The surface covered by the binder is mostly helical: a patch of methionine, leucine, isoleucine and aromatic side chains, bordered by polar and charged ones. It belongs to a ribbon-helix-helix domain-containing protein from Bacilli, and the binder is a 71-residue, three-helix miniprotein.

Target sequence: MKKRINVYIPEALHNDIKDYLVDNQEFKTISEMVSVLLRRYIDNEEVLEESKIAQIEKDLKATNRHSRILMQQMTTLLKKQDAVPTDLYKDSYFYKKAVEIIDDDFKNKKMNHKPVEDRKENKQTTDDIFKNIYG

Starting binder: GPSEEEQRELREEAERVVAEAKAKGVNRQLQIQLTFASLMLQATDDPDIAAVLMQAMEQTMAMLREQIAAS

Co-folded model of the target and the binder:
């Protein structure tokens, strides 16, 4: 059963409600909008937080894409220098090591490894470089 | 090109920024990117590549610091 209520609202607010209904298509009528939003308010829902969450998700996706592009560009530069043997950044030891460090995988004793100072010699390889990374 | 001391100081600062971002749970992908660039900086002998990596590290740290402040 539906009940009618009558309220007075400022003219500016009434116009804003009409514009919102046209722009957003979330609600078909003022009655529907009022019913839904009053229910959300009574149930203590936070509409503003949902909009902020959606914006944060978009920003994170853009950041992740730019991050992957940058890492690929750096891998390409180092491959030209013969410092890595791989074309793709995800295949590189640098990427795999960075992920291991960030994810706190301390199962092995890698933090106990000393830098190998004699690896500055002519036998330096990508694997040898990796053993000095936190040195 | 950048001096060895400048490179070392930047890598040490990057480690501090990663540690703070990790403690606050801020943006794992940028933590990986910063660590990745730091590892590559240690690996390169080319001063032009080192300069590019350092610029990328500074930009990444600025983004992480901004997100840490907002967290």
């Amino acid at each position: 059963m539906k009940k009618r209520i009558n309220v007075y609202i400022p003219e500016a607010l009434h116009n804003d409600i009409k514009d919102y209904l046209v722009d957003n298509q979330e609600f078909k009528t003022i009655s529907e909008m009022v019913s839904v939003l009053l229910r959300r308010y009574i149930d203590n829902e936070e509409v503003l937080e949902e909009s902020k969450i959606a914006q944060i998700e978009k920003d994170l996706k853009a950041t992740n894409r730019h991050s992957r592009i940058l890492m690929q560009q750096m891998t390409t530069l180092l491959k030209k220098q013969d410092a890595v043997p791989t074309d793709l950044y995800k295949d590189s030891y640098f990427y795999k090591k960075a992920v291991e460090i960030i994810d706190d995988d301390f199962k092995n004793k890698k933090m106990n490894h000393k830098p190998v100072e004699d690896r500055k010699e002519n036998k330096q390889t990508t694997d040898d470089i990796f053993k000095n990374i936190y040195g | 090109g950048p001096s060895e001391e400048e490179q070392r100081e930047l890598r040490e600062e990057a480690e501090r920024v990663v540690a703070e971002a990790k403690a606050k749970g801020v943006n794992r992908q940028l933590q990986i990117q910063l660590t990745f660039a730091s590892l590559m900086l240690q690996a390169t002998d080319d001063p032009d590549i080192a300069a590019v990596l350092m610029q990328a590290m500074e930009q990444t740290m600025a983004m992480l610091r901004e997100q840490i402040a907002a967290s």

All structures and outcomes here come from computational prediction, not from an assay. Each design is compared with its parent, the best binder up to that point, and substitutions always refer to the binder.

Design 1, Q29D/Q42D, has lower predicted affinity than the starting binder. In helix 2, binder Q29 lies against target N64 and hydrogen-bonds to target S67, while binder Q42 meets target I133. Aspartate only grazes the first site and loses the second, perhaps because it is shorter and charged.

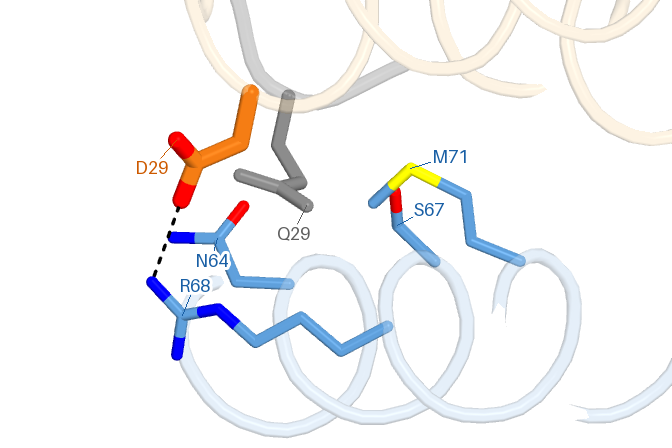
Q29D beside target N64, S67, R68 and M71, with the old side chain gray, the new one orange and target residues blue. Here and below, any dashes link polar atoms that lie close in one sampled model; the text counts only contacts that most of the models share.

Design 2, Q33F/F36M/V52F, is also less likely to bind, by the model. Phenylalanine at binder position 33 reaches target L70, M71 and M74, but the hydrogen bonds from positions 29 and 33 to target S67 disappear. Contact with target M74 is lost at binder position 36 and gained at 52. The added nonpolar contact apparently does not offset the losses.

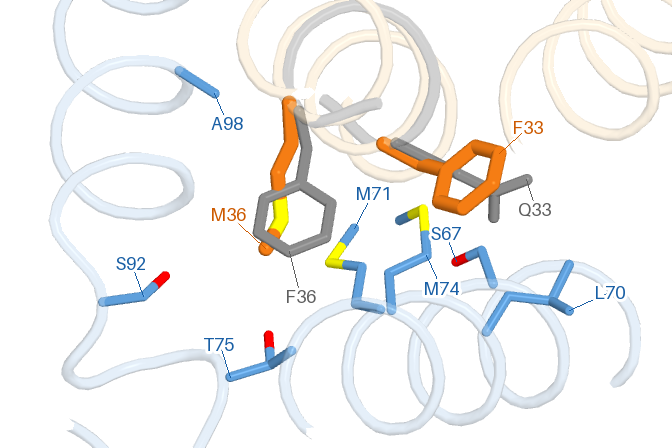
F36M and Q33F near target S67, L70, M71 and M74.

In design 3, Q42H/D46E, predicted affinity falls. Binder position 42 lets go of target I133, and loop position 46 of target Q81. Either peripheral loss could contribute.

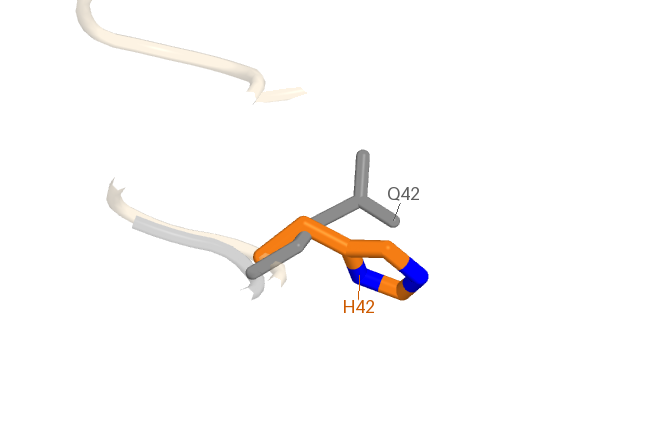
Q42H, with the parent laid onto the new pose.

Design 4, A43L/L53H, has much lower predicted affinity. In the parent, A43 rests on target F94, and L53 of helix 3 on target M74. The variant cannot be placed reliably, so crowding by leucine and burial of a polar histidine remain conjectures.

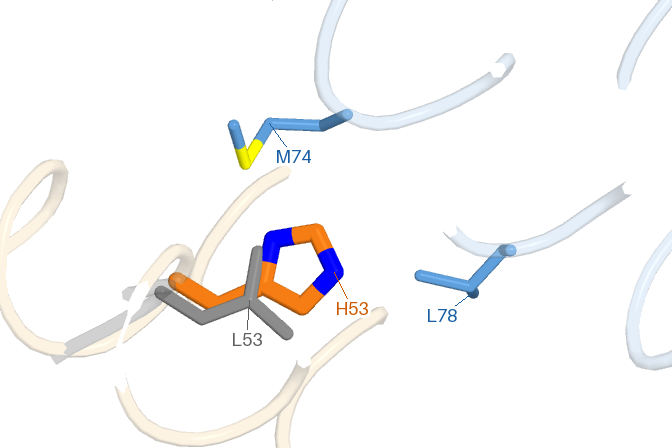
L53H laid onto the parent's pose, beside target M74 and L78.

With L39I/D45R, design 5 is modelled as less likely to bind, and its pose is uncertain. Binder L39 normally sits among target F94, K97, A98 and I133, whereas the loop's D45 only brushes target Q81. Isoleucine branches closer to the backbone and may fit less well, though the charge reversal could also matter.

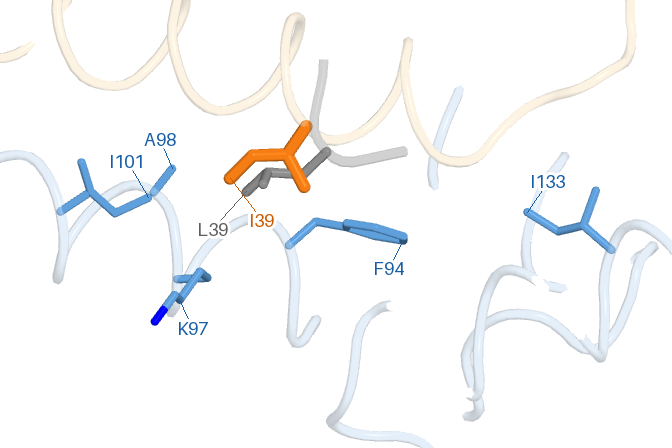
L39I among target F94, K97, A98, I101 and I133.

Design 6, F36K/D45N, lowers predicted affinity sharply and yields no dependable pose. The parent's F36 is enclosed by target M71, M74, F94 and Y95. Burying a lysine charge there is a likelier cause than the mild loop substitution.

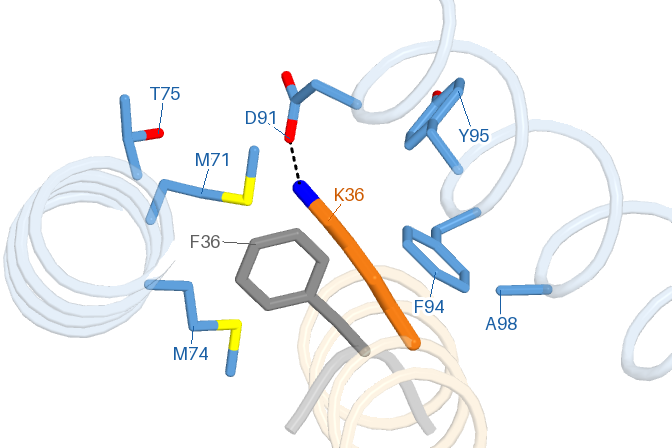
F36K among target M71, M74, F94 and Y95.

Design 7, I32L/A43K, is far less likely to bind, by the model. Binder I32 fits against target Y95, V99 and I102, and binder A43 against target F94. The altered branching or the long, charged lysine may disturb these nonpolar contacts, but no trustworthy structure distinguishes the two.

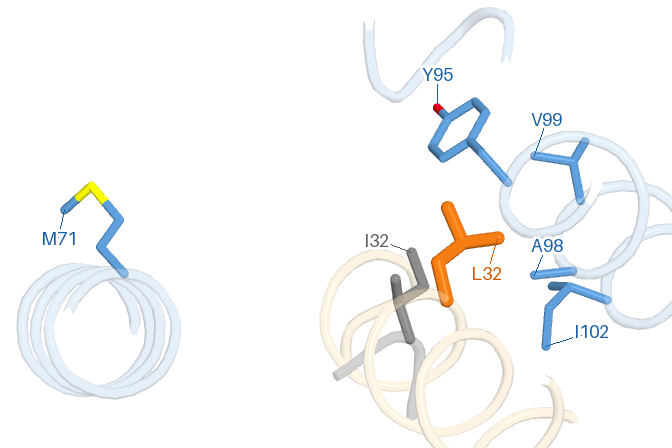
I32L near target Y95, A98, V99 and I102.

Design 8, F36M/V52R, has higher predicted affinity and becomes the parent. Binder M36, flexible and still nonpolar, retains target M71, F94 and Y95. Binder R52 lies along target L77, which valine scarcely reaches, and binder Q29 adds a hydrogen bond to the target N64 backbone. F36M also occurs in design 2, so the accompanying substitutions separate the two outcomes.

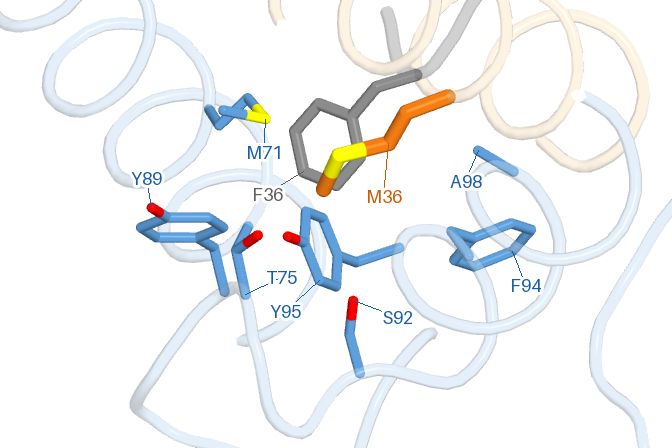
F36M among target M71, F94, Y95 and A98.

For design 9, M40L/A43Q/L53A, predicted affinity is much lower. Binder position 40 leaves target M74 and L78 for Q81, and the alanine at 53 no longer reaches target M74, although glutamine at 43 keeps target F94. Binder Q29 also loses its hydrogen bonds. Thinner packing by positions 40 and 53 plausibly unsettles the wider interface.

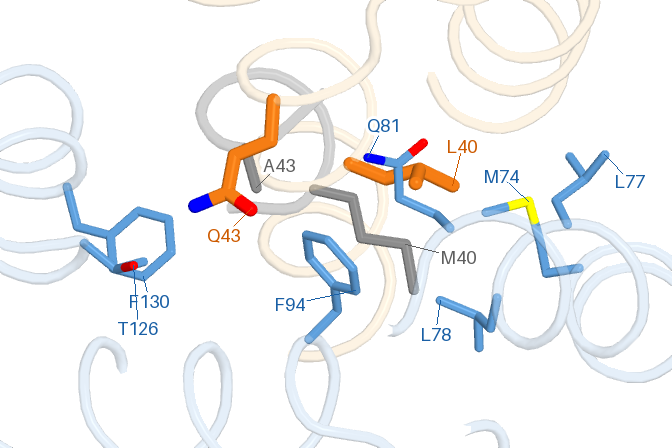
M40L and A43Q near target M74, L78, Q81 and F94.

Design 10, Q29K/T35I/Q42N, is computed to be much less likely to bind. Lysine replaces the amide bonded to target N64 and S67, and isoleucine enlarges a residue lying against target A98, I101 and I102. Binder position 42 has no stable partner in this parent. Repulsion from target R68 or crowding is possible, but the pose is unresolved.

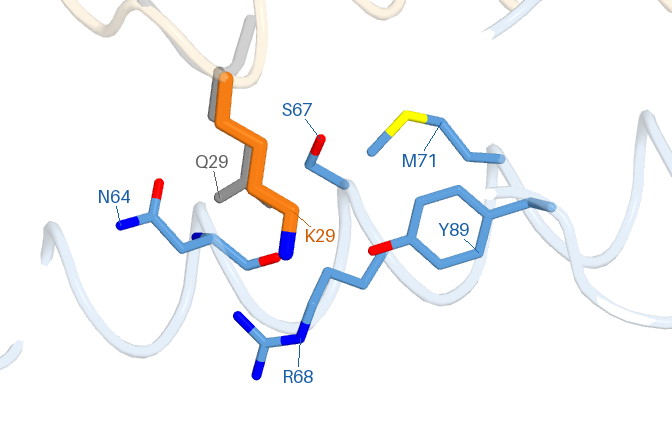
Q29K laid onto the parent's pose, near target N64, S67 and R68.

In design 11, L39F/I49M, predicted affinity drops steeply, and no reliable complex emerges. The parent's L39 nestles among target F94, K97, A98 and I101, and its I49 meets target L77 and Q81. An aromatic ring may be too bulky for the first site.

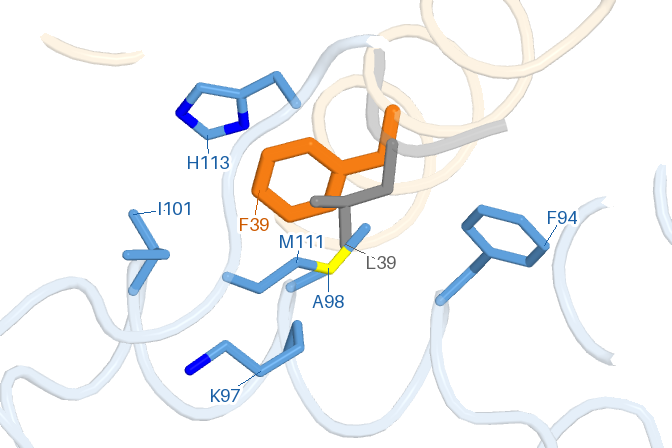
L39F among target F94, K97, A98 and I101.

Design 12, Q31W/Q33I, likewise has far lower predicted affinity. Tryptophan replaces a glutamine touching target I102, and isoleucine removes a hydrogen-bonding partner of target S67. Bulk or branching may obstruct the approach of helix 2, although the placement is too uncertain to show this.

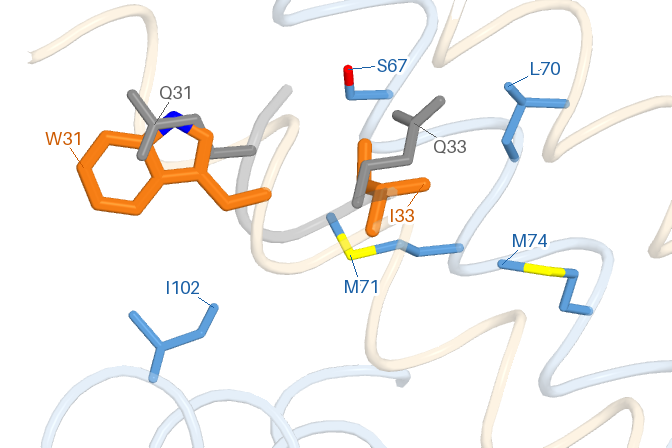
Q33I and Q31W with target S67, L70, M71 and I102.

The model rates design 13, Q33N/M36L, as much less likely to bind. Binder N33 hydrogen-bonds to target H66 and S67, while binder L36 trades target M71 for M74 and Y89. The whole binder shifts, and its Q29 exchanges hydrogen bonds to target N64 and S67 for one to Y95. The new bonds seem to accompany a poorer overall fit.

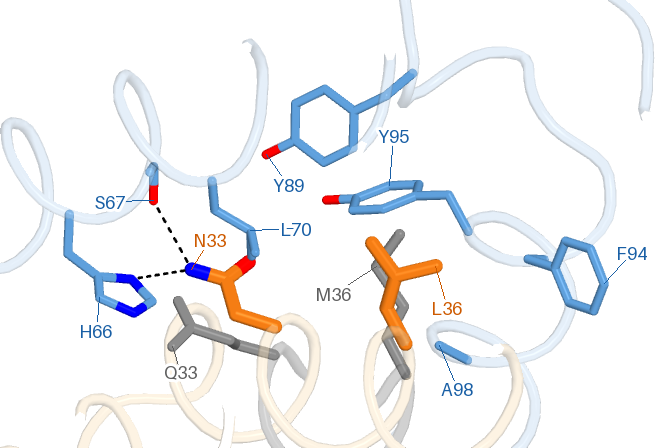
M36L and Q33N near target H66, S67, Y89, F94 and Y95.

Design 14, V18M/D46E/Q67M, raises predicted affinity, and all three substitutions are carried forward. The methionines, in helices 1 and 3, only skim target I102 and L60 respectively, and the glutamate has no lasting contact. Elsewhere, binder A56 gains target M74, while binder K22 loses a hydrogen bond to the target I102 backbone. These contacts do not clearly explain the gain.

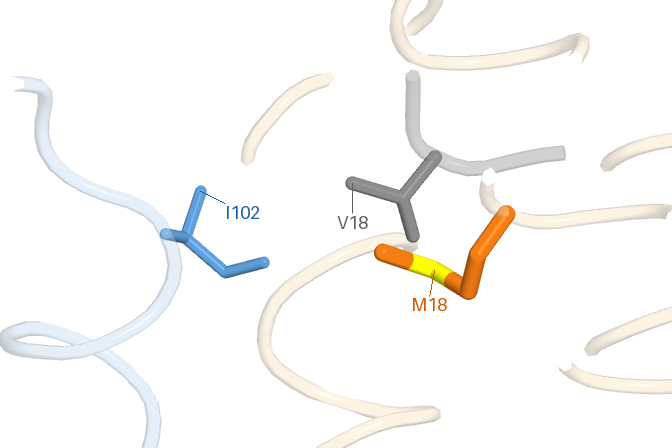
V18M beside target I102.

With R28A/Q29V/R52L, design 15 has much lower predicted affinity and no credible pose. The substitutions remove the side chains that form a salt bridge with target D103, hydrogen-bond to target N64 and S67, and cover target L77. Losing several polar anchors together is a plausible cause.

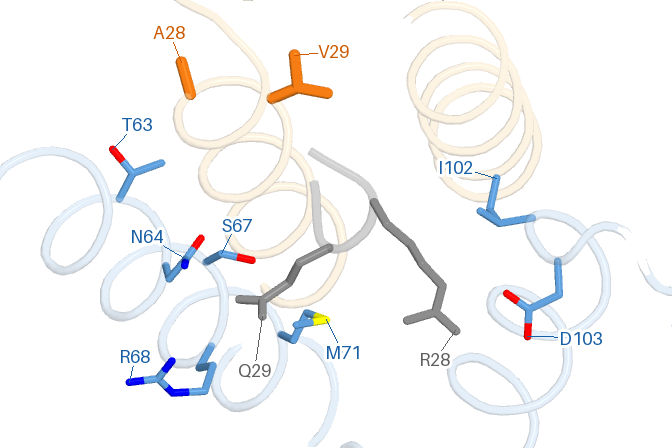
Q29V and R28A laid onto the parent's pose, near target N64, S67 and D103.

Design 16, L39A/Q59M, is far less likely to bind, by the model. Alanine keeps target F94 and picks up F130, but gives up K97, A98 and I101. Binder position 59 loses only a glancing approach to target H66 and L70, so an underfilled leucine site is the more probable explanation.

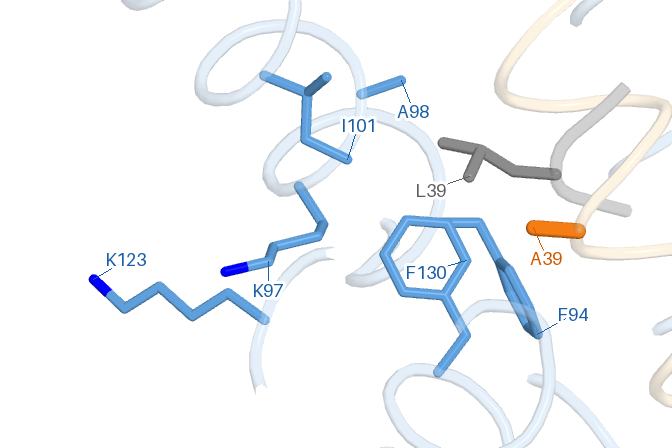
L39A with target F94, K97, A98, I101 and F130.

For design 17, Q33A/A37L, predicted affinity is higher, and both substitutions are kept. Alanine surrenders the hydrogen bond to target S67 but still touches target M71, while leucine presents a larger nonpolar side chain to target M74. In helix 3, binder R52 gains target M74, binder Q59 hydrogen-bonds to target H66, and binder M63 meets target T63. Redistributing bulk along helix 2 may let helix 3 settle more favorably.

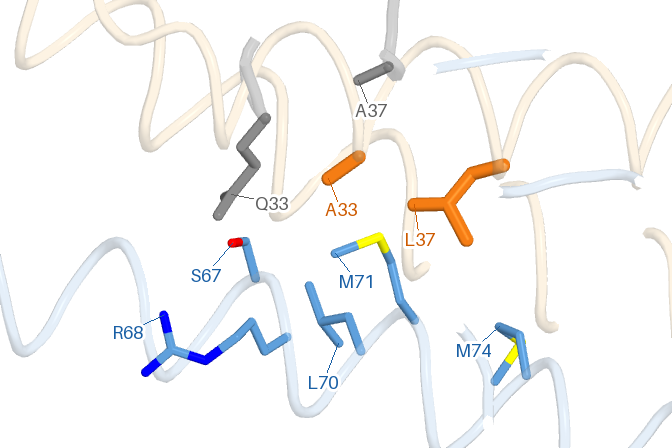
Q33A and A37L near target S67, L70, M71 and M74.

Design 17 is the best overall, with far higher predicted affinity than the starting binder. It carries V18M/Q33A/F36M/A37L/D46E/V52R/Q67M.

Final binder: GPSEEEQRELREEAERVMAEAKAKGVNRQLQIALTMLSLMLQATDEPDIAARLMQAMEQTMAMLREMIAAS

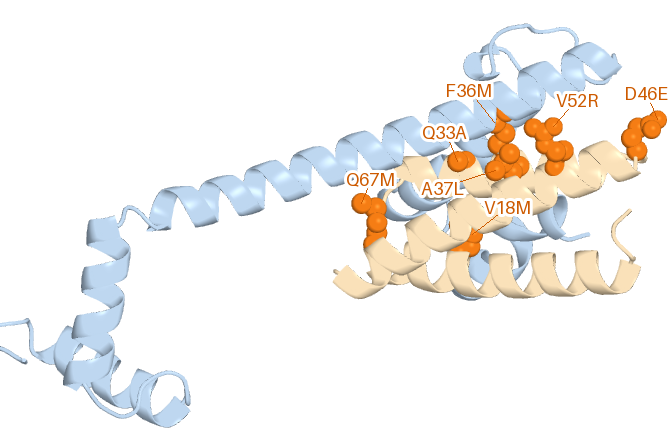
The final complex, with the target pale blue, the binder pale orange and side chains that differ from the start as orange spheres.

Because substitutions always come in groups, preferences at single positions are inferences. The predictions favor a closely fitted, largely nonpolar face on binder helix 2: I32, T35 and L39 against the target stretch from F94 to I102, M36 between target M71, F94 and Y95, and L37 and M40 on target M74. Small side chains suit binder position 43 and, alongside L37, position 33. In helix 3, nonpolar I49 and L53 and the long R52 extend coverage over target M74 and L77.

At the rim, the predictions favor positive binder residues K22 and R28 opposite target D105 and D103, and retaining glutamine at binder positions 29 and 42. They disfavor designs that put lysine at binder position 36 or 43, change the size or branching of L39, replace L53 with a small or polar residue, or strip the polar side chains from positions 28 and 29.